Side-chain choices for a minibinder against a Bacteroides leucine-rich repeat protein

A tyrosine set between a glycine and a leucine, in a loop of the target, is the most distinctive residue of this site. The target is a leucine-rich repeat protein from Bacteroides, and beyond that tyrosine the site runs through isoleucines and acidic residues into a helical stretch rich in aromatics and methionines.

Target sequence: MNKIICLLLFTFWGILSYSQNVVTDGVIFSIDGKTLIKYPTDKFYKEYIIPEGTEIIDRKAFVGAQIGKVTLPTTLTHINDSAFYNGPSDFILTGKFPIIGNRVWPNDRRFEVTESNPYCRVSDDGFVYSKDGKTVHIVPIDIRGYLEDIEIIDRYAFQDCYFRYGYMKMAMEKLSN

Starting minibinder, 79 residues: MKIIVPFNKKKYDTFENAYEAAKKTYKELVKIAKKLVENGGEDEELLEKFYKVFVFFERAVGAFDKHGGDVEEFYKQFE

Computed backbone of the complex, before any changes:
Amino acid sequence: MNKIICLLLFTFWGILSYSQNVVTDGVIFSIDGKTLIKYPTDKFYKEYIIPEGTEIIDRKAFVGAQIGKVTLPTTLTHINDSAFYNGPSDFILTGKFPIIGNRVWPNDRRFEVTESNPYCRVSDDGFVYSKDGKTVHIVPIDIRGYLEDIEIIDRYAFQDCYFRYGYMKMAMEKLSN
Amino acid sequence: MKIIVPFNKKKYDTFENAYEAAKKTYKELVKIAKKLVENGGEDEELLEKFYKVFVFFERAVGAFDKHGGDVEEFYKQFE
Repeated sequence: MNKIICLLLFTFWGILSYSQNVVTDGVIFSIDGKTLIKYPTDKFYKEYIIPEGTEIIDRKAFVGAQIGKVTLPTTLTHINDSAFYNGPSDFILTGKFPIIGNRVWPNDRRFEVTESNPYCRVSDDGFVYSKDGKTVHIVPIDIRGYLEDIEIIDRYAFQDCYFRYGYMKMAMEKLSN
Repeated sequence: MKIIVPFNKKKYDTFENAYEAAKKTYKELVKIAKKLVENGGEDEELLEKFYKVFVFFERAVGAFDKHGGDVEEFYKQFE
């Protein structure tokens, strides 16, 4: 009898541990608060400030979100695949540019940086660079102006970009087919 | 997967060097783009090469412009 009760309690504890998340104002976080798992699709705010302490924005977390602007926290390290796809299009960078997965951003993506951001800057043409100018993090989808003298292309920096010039335009348009 | 794009300033230090670099890299970009279309665009190594050569092209055509080159006339030779 005692062994059967203990086994059931162990199984129950295991299930509870695995399934628990924290919900704050409809936003689903991991129990440790480090992962934003899902932003609700039925909230109609102008903007959302992701809480400091969030380290990961999970796969598809903001798909269907009805907000226009998201402020990324200084603690952010990772944005997983498709996190903002078909979601918000305006982003405020407060810290380092995170490690991103595939197709994180919508096509109409736009970026701002806080004036105090020591890691990133945004050019007048919408390119996101490291502050030292050596890395390009984001190439705007409609490439205008010249790329600065960078040494590193960050992962997915050119994703879904539209090339205007000549045979490159024609060839890249065929790839988008 | 960060792509390293080394910079060689001497490659673009004259009108002639910038012009030749821009021509060479433009032709290479078109060649790579055609291969990507043929392969369905899923060749990750080829995509990486395309982006790298694109950075080289942007440097070259930008330098060509700085040296007094006519960028519109540059593109006309490939139409």

All structures and binding changes described here were computed, and none was measured. Each step edited the current lead, meaning the best design up to that point.

Step 1 was E79V, at the binder's C-terminus. The starting design could not be placed reliably on the target, so Glu79 had no assignable partners. The edit was expected to weaken the complex. The variant's placement was also uncertain, leaving no contacts to explain the result.

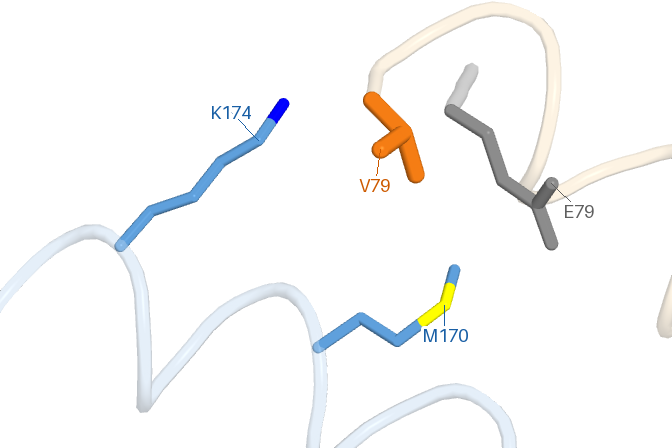
E79V near target Met170 and Lys174, with the old side chain gray, the new one orange and target residues blue. Each close-up shows one of several predicted models, with close polar atoms joined by dashes; a bond that most other predictions lack is treated as absent in the text.

Step 2, I4K, put a charge in the binder's N-terminal loop, where Ile4 had no known contacts. The variant was predicted to be the weaker binder. It did not settle on the target either, so the cause stayed unclear.

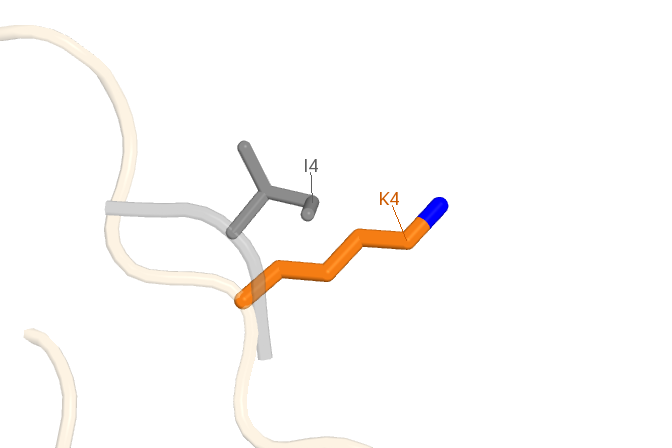
I4K, with the old binder overlaid on the new pose and no target residue near enough to draw.

Step 3, I3K, made the same swap at neighbouring Ile3, whose partners were equally undefined. The modelled result was a loss of binding, again without a dependable pose. This loop may prefer hydrophobic side chains, though no contacts confirmed it.

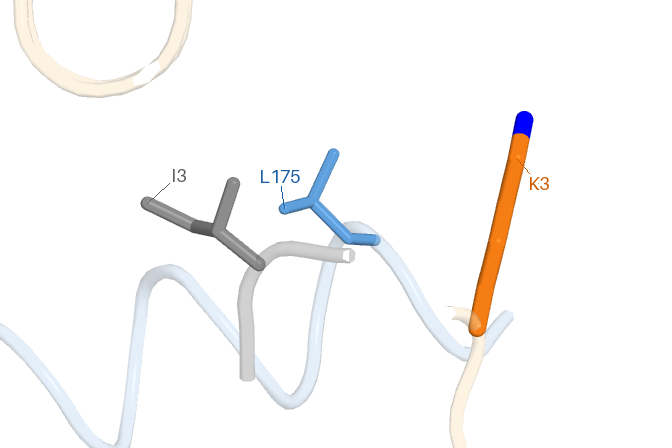
I3K near target Leu175, with the old binder overlaid on the new pose.

Step 4, R59L, removed a positive charge from binder helix 3, where Arg59 had no established partner. As a result, predicted affinity decreased. The docking remained too doubtful to say why.

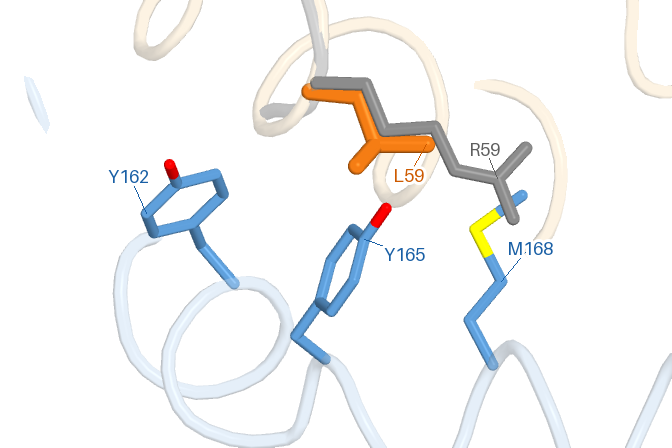
R59L near target Tyr162, Tyr165 and Met168, with the old binder overlaid on the new pose.

Step 5 was L36G in binder helix 2, with Leu36's contacts likewise unknown. It was expected to weaken the complex, so the starting design remained the current lead. No trustworthy pose emerged, but glycine's flexibility could have destabilized the helix.

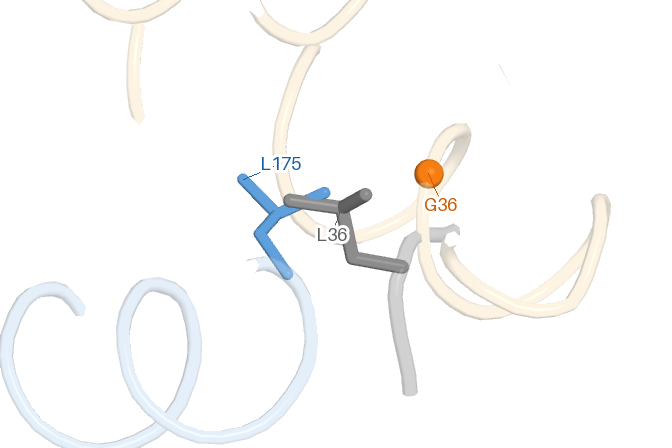
L36G near target Leu175.

Step 6, E58N, replaced Glu58, an acid in helix 3 with no defined contacts, with a shorter, neutral amide. This variant was predicted to be a far stronger binder and became the current lead. It had a well-defined pose, with Asn58 hydrogen bonding to the backbone of target Gly145 and Leu147 and resting against Tyr146 and Leu147. An amide can both donate and accept hydrogen bonds, which probably suited this exposed backbone better than a carboxylate that only accepts.

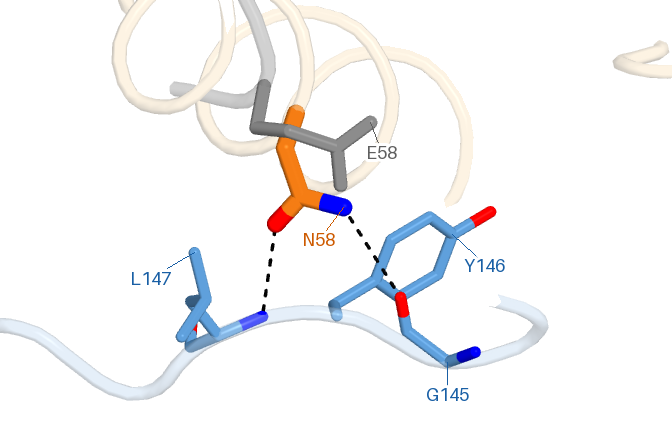
E58N with target Gly145, Tyr146 and Leu147.

Step 7 was V5L. Val5, in the binder's N-terminal loop, shared a backbone hydrogen bond with target Glu151 and touched Ile153. The edit brought essentially no change in predicted binding and was not kept. Leu5 preserved both interactions and added packing against target Ile150 and Glu151. Elsewhere contacts came and went, perhaps cancelling out.

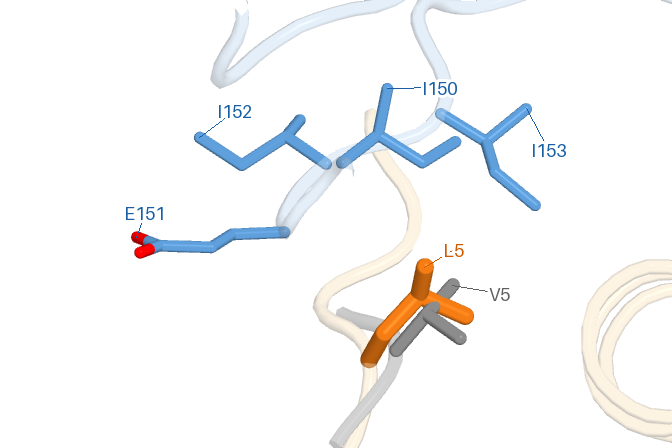
V5L with target Ile150, Glu151, Ile152 and Ile153.

Step 8, N58I, replaced the amide bonded to the backbone of target Gly145 and Leu147. Computed affinity fell steeply, and Asn58 stayed. The variant no longer docked convincingly. Isoleucine is similar in size but has no polar side-chain atoms, suggesting that hydrogen bonding mattered more than filling space.

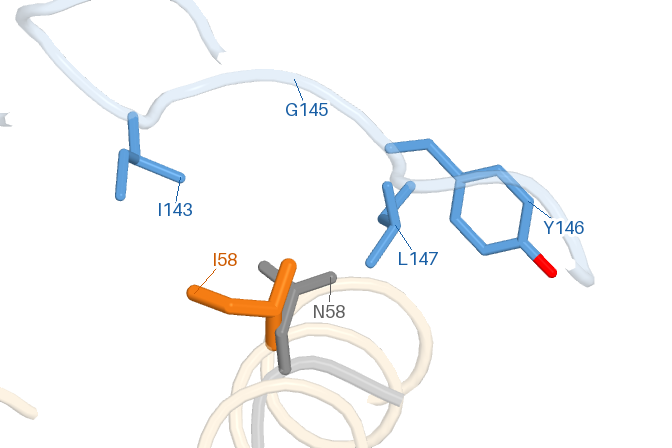
N58I with target Ile143, Gly145, Tyr146 and Leu147.

Step 9, V5F, put a ring where Val5 met target Glu151 and Ile153. It was expected to weaken the complex and was dropped. Phe5 touched both residues but lost the backbone hydrogen bond, possibly because its bulk held the chains apart.

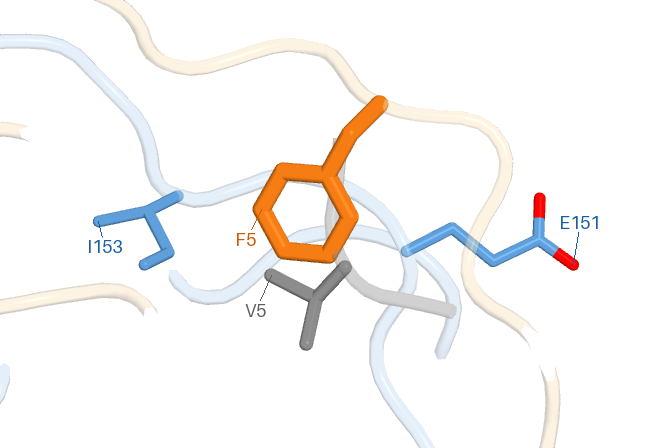
V5F with target Glu151 and Ile153, the old binder overlaid on the new pose.

Step 10 was Y51I in helix 3, where Tyr51 lay against target Phe158 and Phe163. The variant was modelled as neither clearly stronger nor weaker, and Tyr51 stayed. Ile51 kept Phe158 and traded Phe163 for Ile153, so this hydrophobic patch apparently did not require an aromatic partner.

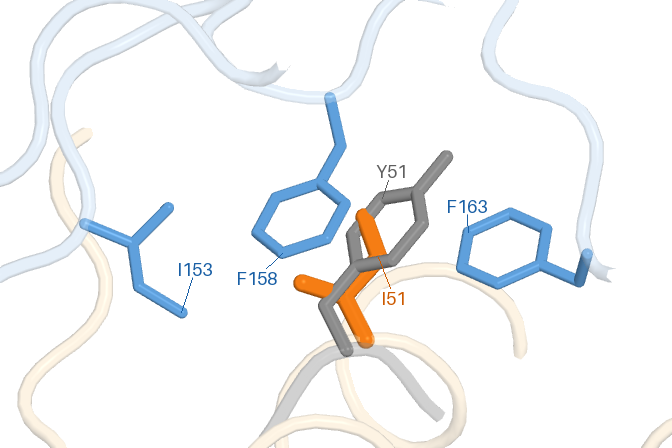
Y51I with target Ile153, Phe158 and Phe163.

Step 11, K52D, reversed the charge of Lys52 in helix 3, which only grazed target Ile153. The predicted result was a large loss of binding, and the edit was discarded. Asp52 had no lasting target contact, and the binder shifted, its Tyr26 and Leu29 moving from target Met168 to Tyr165. Repulsion from the target's acidic loop is one possible cause.

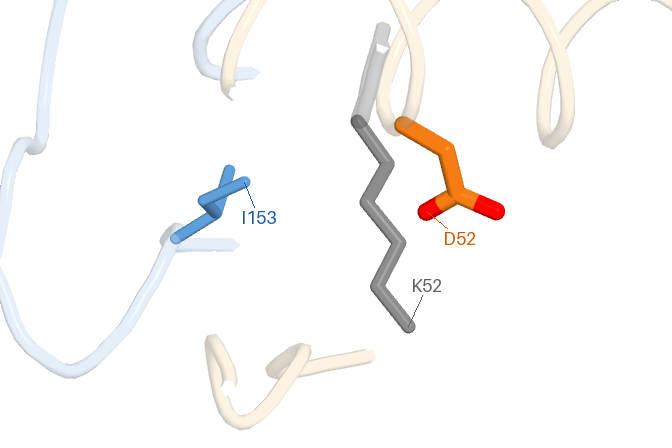
K52D with target Ile153.

Step 12, L47D, introduced an acid earlier in helix 3, where Leu47 made no consistent contact. Predicted affinity increased, and E58N+L47D became the current lead. Asp47 formed a salt bridge with target Arg164. Unlike Asp52, this acid had a positive partner within reach, which likely explains the difference.

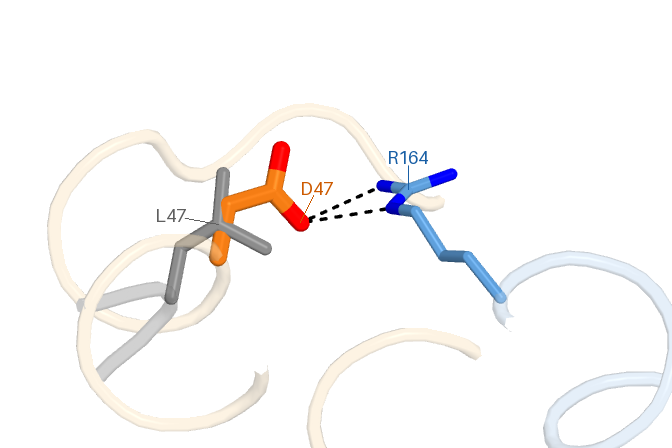
L47D with target Arg164.

Step 13 was G62T in helix 3, where Gly62 just brushed target Tyr146. It was expected to weaken the complex greatly and was not kept. Thr62 pressed against Tyr146, while binder Asn58 lost its packing there and its hydrogen bond to Gly145, and binder Asp65 lost its hydrogen bond to Tyr146. Glycine probably left the room that the tyrosine needed.

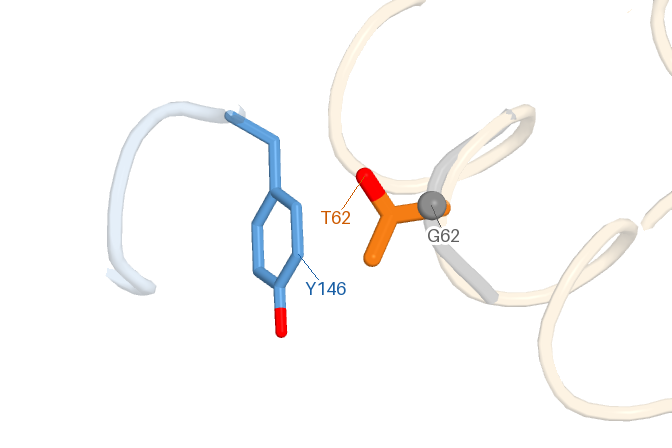
G62T with target Tyr146.

Step 14, F57H, gave helix 3 a smaller, more polar ring where Phe57 lightly touched target Tyr167. The variant was predicted to be the stronger binder, making E58N+L47D+F57H the current lead. His57 touched Tyr167 just as lightly, and binder Phe54 and Val55 lost some packing, so the contacts did not explain the gain.

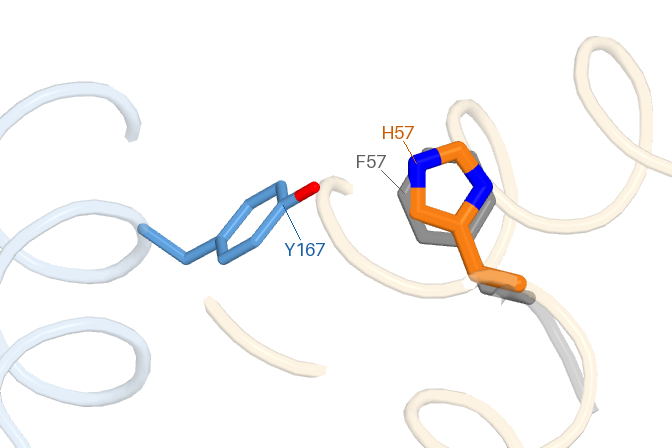
F57H with target Tyr167.

Step 15 was V5M. In this lead, Val5 held its backbone bond to target Glu151 and lay along Glu151, Ile152 and Ile153. The edit brought a predicted loss of binding, and valine stayed. Met5 kept the bond but lost Ile152, while binder Lys34 and Leu36 parted from target Leu175 and Met168, respectively. The longer side chain may have nudged the binder out of position.

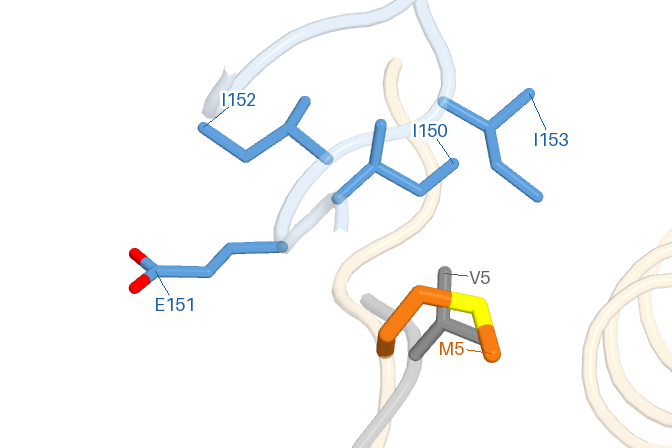
V5M with target Ile150, Glu151, Ile152 and Ile153.

Step 16 applied V5F to the current lead, with Val5 making those same contacts. Computed affinity decreased sharply, and the lead was unchanged. Phe5 hardly reached target Glu151, and the backbone bond disappeared as in step 9, again suggesting that the ring was too bulky.

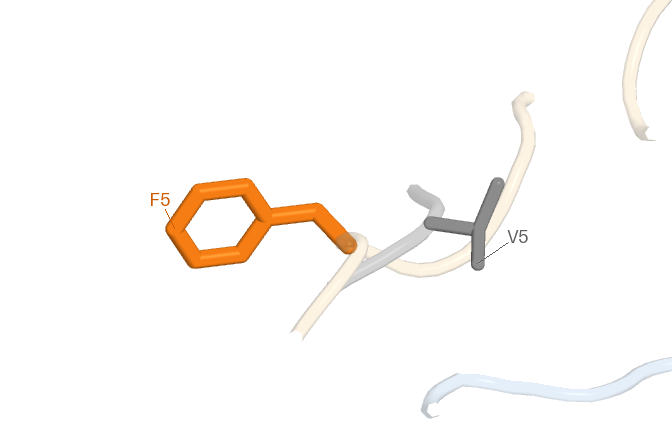
V5F, with the old binder overlaid on the new pose and no target residue near enough to draw.

The best design overall was E58N+L47D+F57H, which had a confidently modelled interface and was predicted to bind far better than the start.

Final sequence: MKIIVPFNKKKYDTFENAYEAAKKTYKELVKIAKKLVENGGEDEELDEKFYKVFVFHNRAVGAFDKHGGDVEEFYKQFE

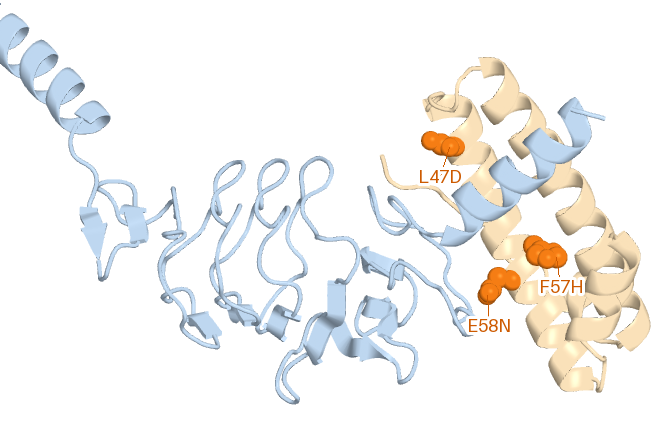
The whole final complex, with the target pale blue, the binder pale orange and the side chains from E58N+L47D+F57H as orange spheres.

Above all, the predictions favored a close fit to the target loop around Tyr146: asparagine at binder position 58 to bond with the backbone, glycine at 62 to leave room, and Asp65 reaching the tyrosine. Binder Ile3 and Val5 paired backbone to backbone with target Ile153 and Glu151, and position 5 did best with valine or leucine.

Further along, the predictions favored aspartate at binder position 47, facing target Arg164, and accepted tyrosine or isoleucine at 51. Histidine was preferred to phenylalanine at 57, for unclear reasons. Binder Phe50, Phe54, Val55 and the nonpolar face of helix 2 covered hydrophobic target residues including Phe158, Phe163, Tyr167 and Met168, though most of those binder positions were never varied. The choices to avoid, by these predictions, were glutamate or isoleucine at 58, added bulk at 62, aspartate at 52, and phenylalanine or methionine at 5.